# Reading a Helical Minibinder Against a RidA Family Protein, One Mutation at a Time

The target is a RidA family protein from a bacterium.

Target sequence: MKVLPYSPYILKGNILFISGQLGINENNEIVSDDATEQFKQALKNLNNILLSTGFSKEDIVKTTIFITDESYFSQINEEFSKFFDNHKPTRTTIIVKALPKSAKVEIEAIAIK

Starting binder, 65 residues: SEEDKEELSDNINQLMFLYHLIEQGGDSEIAKKQLDKLKKGYDKFDNPKYKELYDEVVKLYEEKQ

Every structure and every outcome below is computed by a structure prediction model, and none has been checked at the bench.

## Helix 1 and helix 2 near K44, N48 and S52

Q: D10 sits on helix 1 of the binder. What does D10A do, trading an acidic side chain for a bare methyl group?

A: It is predicted to be strongly damaging, so the starting design remains the running best. In that design, D10 forms a salt bridge with the target's K44, and it both hydrogen-bonds to and packs against N48. With alanine, the model no longer places the binder confidently, so the new contacts can't be read. The likely reason is that a methyl group can neither pair with a lysine's charge nor hydrogen-bond to an asparagine.

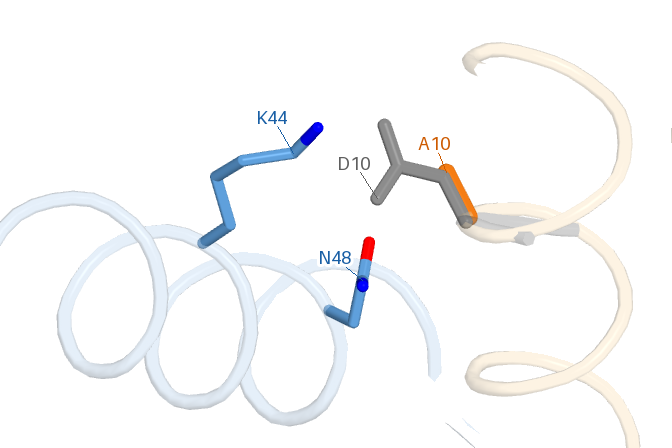
D10A laid onto the earlier design's pose, with the old side chain in gray, the new one in orange, and target residues K44 and N48 in blue. Only one of the repeated predictions is pictured each time, with dashes for its possible hydrogen bonds; the discussion ignores those that don't recur across predictions.

Q: Q34 is on helix 2. What if it becomes leucine, Q34L, similar in size but without the polar amide?

A: Computed binding goes down, and the mutation is not kept. Q34 packs against the target's S52, and L34 still does. Elsewhere, the binder's I30 picks up packing on G54, while Q14 loses its packing on L51. One plausible reading is that a greasy side chain is a poorer partner for a polar serine than glutamine is, though the contact changes are small.

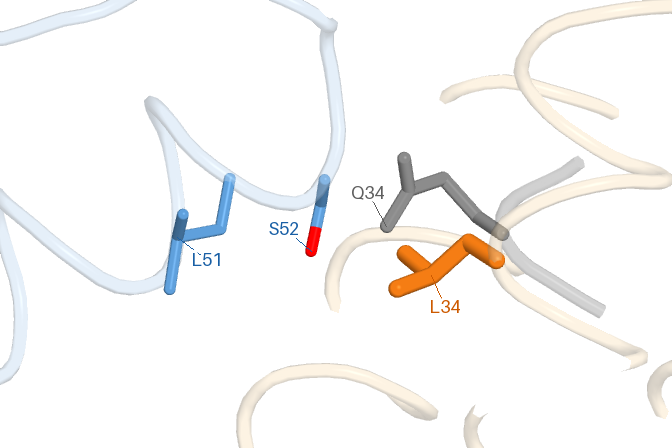
Q34L on helix 2, shown with target residues L51 and S52.

Q: Back on helix 1, Q14N keeps the amide group but shortens the side chain by one carbon. Does the difference matter?

A: Predicted affinity decreases sharply, and the running best is still the starting design. There, the Q14 side chain hydrogen-bonds to the target's N48 and packs on N48 and L51, while the residue's backbone hydrogen-bonds to S52. The asparagine variant has no pose the model trusts, so its contacts are unknown. Since the chemical group is the same, the shorter reach is the natural suspect.

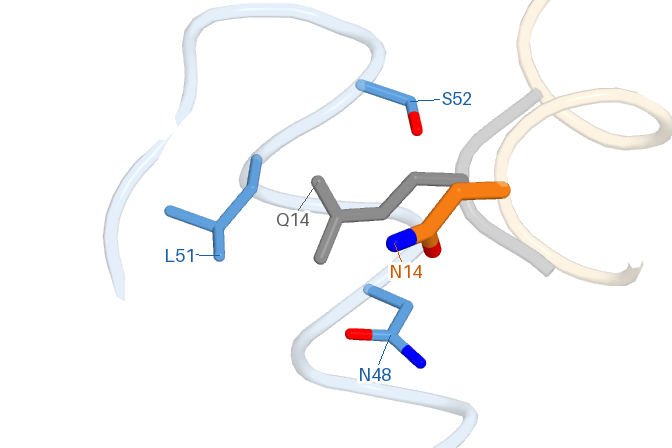
Q14N on helix 1, shown with target residues N48, L51 and S52.

## Helix 1 near Y9 and T53

Q: L21 lies further along helix 1. What does L21F do, replacing a branched aliphatic side chain with an aromatic ring?

A: The mutation is predicted to be advantageous, and L21F is carried forward into the running best. The listed contacts don't explain the gain. Both residues make a backbone hydrogen bond to the target's Y9 and pack on T53, and two contacts elsewhere disappear: the binder's H20 no longer packs on S7, nor I30 on T53. Perhaps the larger ring simply covers more nonpolar surface.

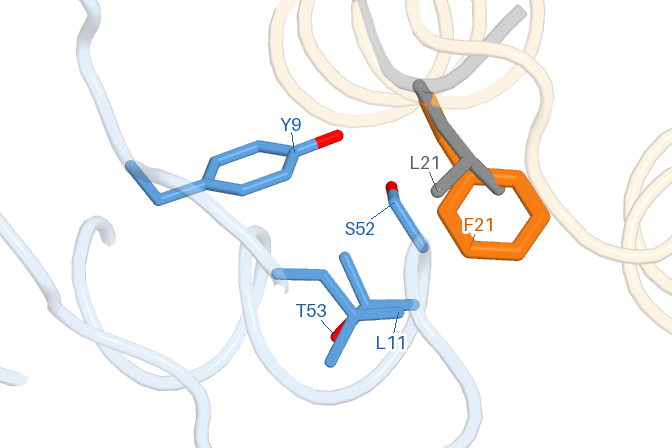
L21F on helix 1, shown with target residues Y9, L11, S52 and T53.

Q: Position 21 now holds phenylalanine. Would a long, flexible methionine, F21M, serve as well?

A: No, predicted affinity decreases, and F21 stays. Again the contacts at this position are unchanged: M21 keeps the backbone hydrogen bond to Y9 and the packing on T53, and H20 even regains its contact with S7. The contact list can't account for the drop. It is at least consistent with a preference for an aromatic ring here.

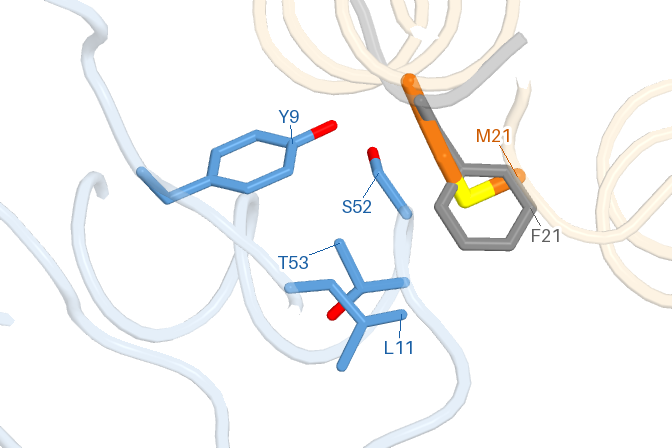
F21M on helix 1, shown with target residues Y9, L11, S52 and T53.

Q: F17 is one helical turn before position 21. What happens with F17N, which swaps a large ring for a small polar side chain?

A: This is predicted to be badly damaging, and the running best keeps F17. The phenylalanine packs on four target residues, P8, Y9, N48 and I49, and its backbone hydrogen-bonds to Y9. N17 keeps the backbone bond and the packing on Y9 and I49 but loses P8 and N48. A new hydrogen bond from the binder's Q24 to the backbone of L11 doesn't make up for it. The probable cause is the loss of nonpolar bulk.

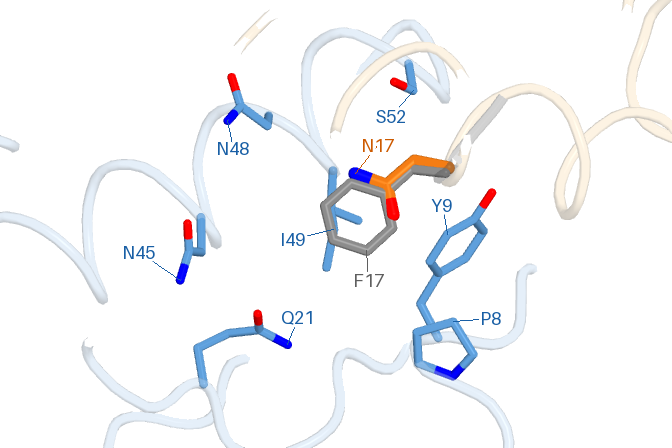
F17N on helix 1, shown with target residues P8, Y9, Q21, N45, N48, I49 and S52.

## Helix 1 from S52 to the N25 and E26 loop

Q: Position 14 comes up again, this time as Q14I. Can a nonpolar, branched side chain stand in for glutamine?

A: Computed binding goes down, so Q14 is retained. I14 still packs on N48 and keeps the backbone hydrogen bond to S52, but the side-chain hydrogen bond to N48 and the packing on L51 are gone. Neighbors shift too: D10 loses its hydrogen bond to N48, N13 its packing on N48, and Q34 its packing on S52, while I30 gains a contact with G54. Isoleucine's inability to hydrogen-bond through its side chain probably contributes.

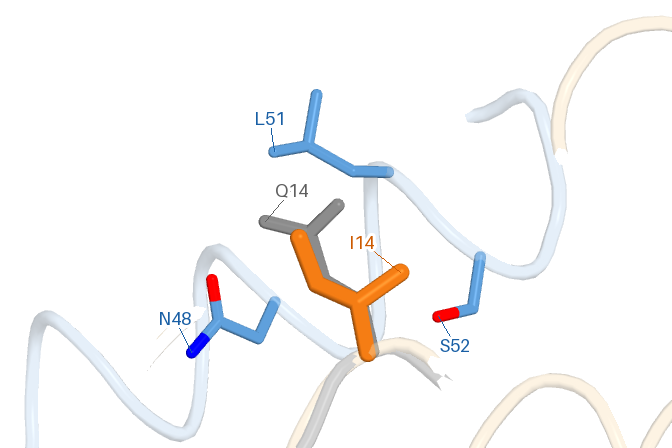
Q14I on helix 1, shown with target residues N48, L51 and S52.

Q: E6 is near the start of helix 1. What does the charge reversal E6K do?

A: It is predicted to be damaging, and the running best keeps the glutamate. E6 forms a salt bridge with the target's K44, whereas K6 has only a marginal contact with that residue. The simplest inference is electrostatic: glutamate attracts a lysine, and a second lysine repels it.

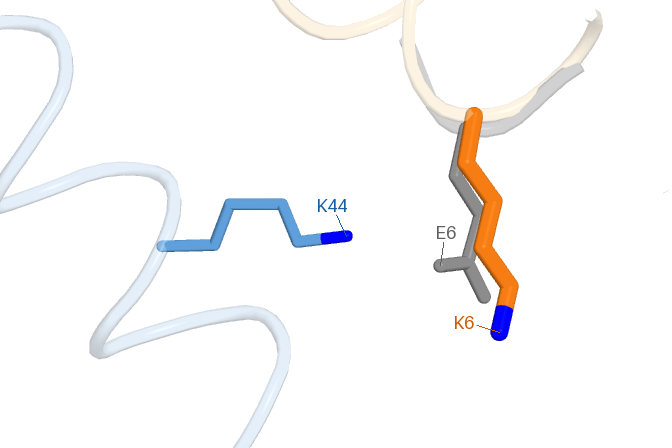
E6K on helix 1, shown with target residue K44.

Q: N13 is also on helix 1. What does N13F do, putting a large aromatic ring where a small amide was?

A: Predicted affinity increases, and N13F joins L21F in the running best. N13 packs on the target's E26 and N48. F13 keeps both and adds N25 and N45, and the binder's D10 now packs on N48 as well. A larger side chain can touch more of its surroundings, which fits the wider set of contacts.

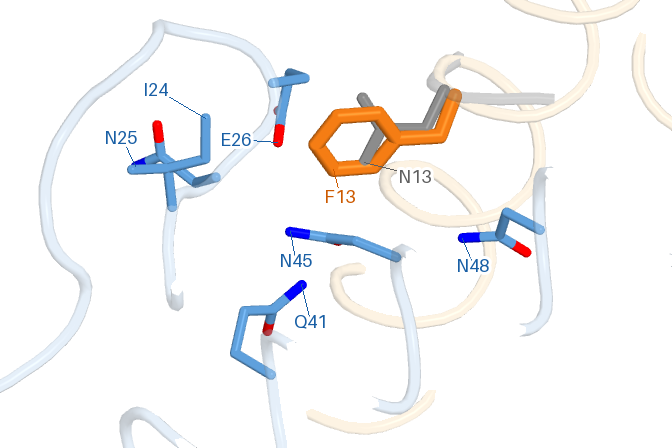
N13F on helix 1, shown with target residues I24, N25, E26, Q41, N45 and N48.

## Helix 2's K40 and helix 1's L18

Q: K40 is on helix 2. What changes with K40V, which removes a positive charge and shortens the side chain?

A: Very little: the mutation is predicted to be tolerated, with binding about the same, and the running best is left as it was. Neither K40 nor V40 has a steady contact with the target. A side chain that doesn't touch the partner would be expected to have little direct effect on binding.

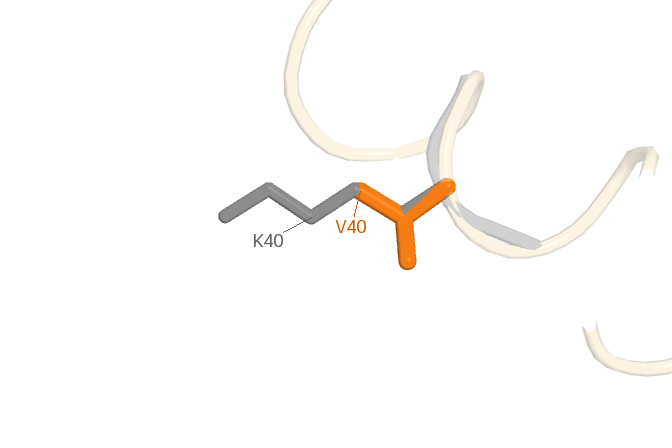
K40V on helix 2, with no target residue close enough to be drawn.

Q: L18 sits right after F17 on helix 1. Does a bigger ring help here, as L18F?

A: Computed binding goes down, and leucine stays. The residue itself hardly meets the target, with only a slight brush against S52 before and after. The changes are elsewhere. F17 loses its packing on Y9, H20 its side-chain hydrogen bond to the backbone of Y9, and Q34 its packing on S52. In return, Q24 packs on Y9 and hydrogen-bonds to its backbone, and K49 hydrogen-bonds to the backbone of E26. Perhaps the added bulk disturbs neighboring residues, but such a mixed exchange doesn't prove it.

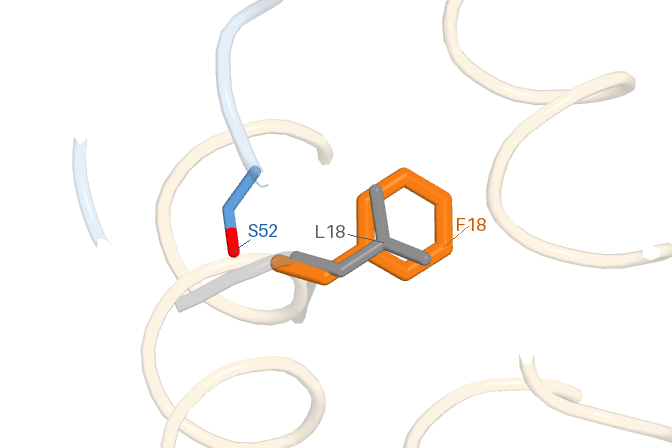
L18F on helix 1, shown with target residue S52.

## From the I24 to E26 loop to Y9 and L51

Q: With phenylalanine now at position 13, what does F13Y do by adding one hydroxyl group?

A: It is predicted to be damaging, so F13 remains. On paper the tyrosine looks richer: it keeps the packing on N25, E26, N45 and N48, and its side chain adds hydrogen bonds to the backbones of I24 and N25. The contacts therefore don't explain the loss. One possibility is that the more polar ring gives up more than those new bonds return.

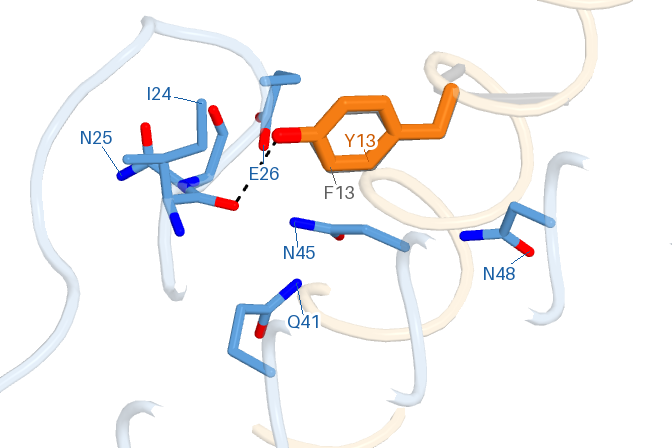
F13Y on helix 1, shown with target residues I24, N25, E26, Q41, N45 and N48.

Q: At position 17, would a smaller side chain that is still nonpolar be enough, as in F17V?

A: Predicted affinity decreases by a large margin, and F17 is kept. V17 packs on Y9, I49 and S52, but it loses P8, N48 and the backbone hydrogen bond to Y9. H20 also loses its hydrogen bond to the backbone of Y9. Q34 trades its bond to the backbone of L51 for one to S52, and E6 gains a salt bridge with K44. Valine is nonpolar but much smaller than phenylalanine, so size seems to matter here as well as greasiness.

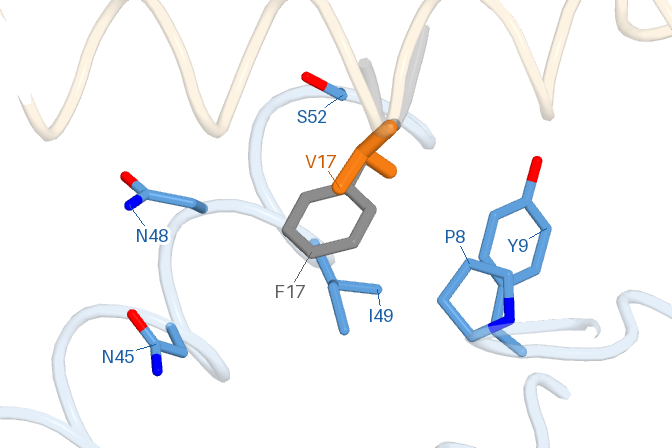
F17V on helix 1, shown with target residues P8, Y9, N45, N48, I49 and S52.

Q: Position 34 on helix 2 gets a longer, positively charged side chain in Q34R. How does that fare?

A: The mutation is predicted to be advantageous, and the running best now carries L21F, N13F and Q34R. Q34 hydrogen-bonds to the backbone of L51 and packs on S52. R34 keeps that hydrogen bond and packs on L51 instead. Arginine's extra length, with its polarity retained, may suit this spot, although the change in contacts is modest.

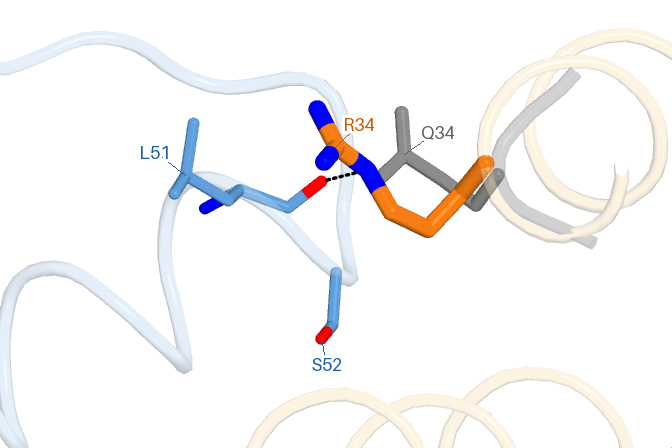
Q34R on helix 2, shown with target residues L51 and S52.

## Helix 1 near K44 and N48, and two positions without steady contacts

Q: What does D10H do, replacing the acid with a larger ring that can still hydrogen-bond?

A: It is predicted to be severely damaging, and D10 stays. H10 keeps a hydrogen bond to N48 and packs on K44, but the salt bridge with K44 and the packing on N48 are lost. E6 forms its own salt bridge with K44, so that charge still has a partner. The contacts alone don't explain so large a drop. The bulk of the ring may be part of it.

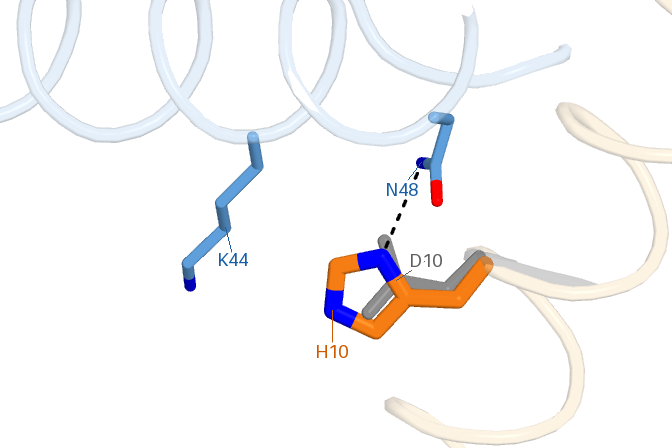
D10H on helix 1, shown with target residues K44 and N48.

Q: K40V returns, now on the updated running best. Does the new background change the answer?

A: Binding is again predicted to be about the same, and lysine is kept. Position 40 still has no steady target contact with either residue. The one listed difference is remote: F21 no longer packs on L11. The likeliest reading is that this position has little direct say in binding.

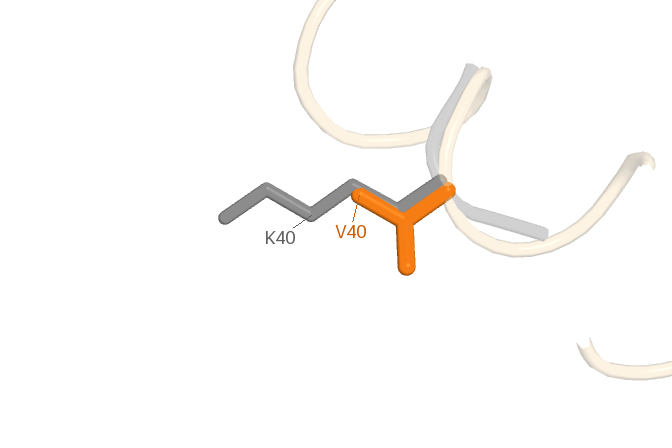
K40V on helix 2 in the updated background, with no target residue close enough to be drawn.

Q: N11, on helix 1, becomes slightly longer in N11Q. Does the extra carbon count?

A: The mutation is predicted to be tolerated, with no clear change in either direction, and the running best keeps N11. Neither side chain makes a steady contact with the target. The two are also chemically alike, so a neutral result is no surprise.

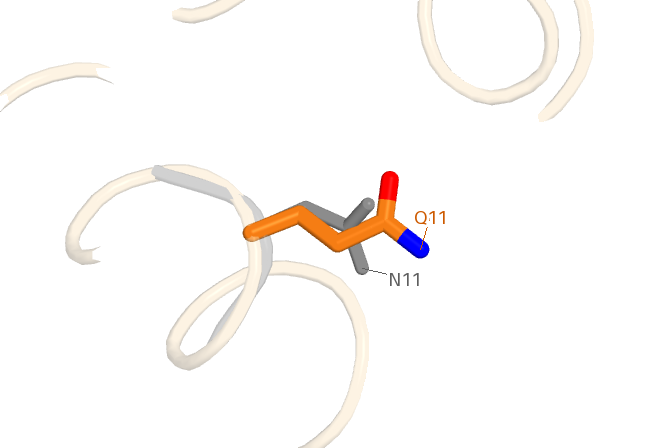
N11Q on helix 1, with no target residue close enough to be drawn.

Q: D10S puts a small, uncharged polar group at position 10. What follows?

A: Computed binding is about the same, so D10 is retained. S10 keeps the hydrogen bond to N48 but gives up the salt bridge with K44 and the packing on N48. Meanwhile, E6 takes up a salt bridge with K44, and the binder's Y19 packs on M1. The remaining hydrogen bond and the help from E6 may together offset what is lost.

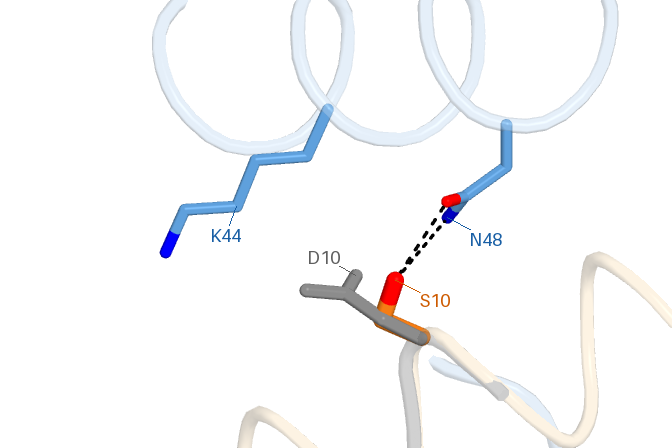
D10S on helix 1, shown with target residues K44 and N48.

## The overall best design

The overall best is the starting design with L21F, N13F and Q34R. Its binding is predicted to be far better than the start's.

Final binder sequence: SEEDKEELSDNIFQLMFLYHFIEQGGDSEIAKKRLDKLKKGYDKFDNPKYKELYDEVVKLYEEKQ

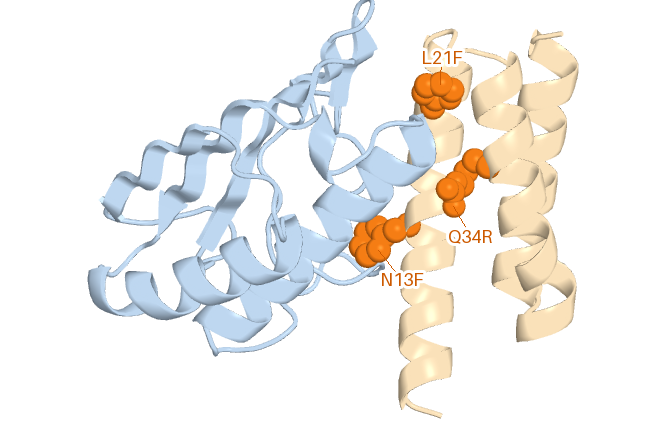
The whole final complex, with the target in pale blue, the binder in pale orange, and the changed side chains F13, F21 and R34 as orange spheres.

## What this target wants from a binder

The predictions favor a binder whose first helix carries most of the interface, with support from the second.

Large aromatic residues do much of the work. Position 17 favors phenylalanine, which packs on P8, Y9, N48 and I49; both asparagine and valine are predicted to be much worse. Position 21 favors phenylalanine over leucine and methionine, though the contacts don't show why. Position 13 favors phenylalanine beside N25, E26, N45 and N48, ahead of both asparagine and tyrosine.

Between them, polar residues need the right length and character. Position 14 favors glutamine, which reaches N48 and L51; asparagine and isoleucine both do worse. Position 10 favors a compact side chain that can hydrogen-bond to N48. Aspartate and serine come out about equal, while alanine and histidine are strongly disfavored. Alanine was tried only in the starting design, so that comparison crosses backgrounds. At position 6, an acid facing K44 is favored over lysine, the only alternative tried.

On helix 2, position 34 favors a polar side chain that can hydrogen-bond to the backbone of L51. Arginine is favored over glutamine, and leucine did worse than glutamine in the earlier background.

The predictions advise against placing a positive charge opposite K44 at position 6, shrinking the ring at position 17, or enlarging L18, which hardly touches the target itself. Positions 11 and 40 tolerated the changes tried, so they look like freer places to adjust other properties. S9, H20 and Q24 also hydrogen-bond to the target in the final model, but none was varied, so their importance remains open.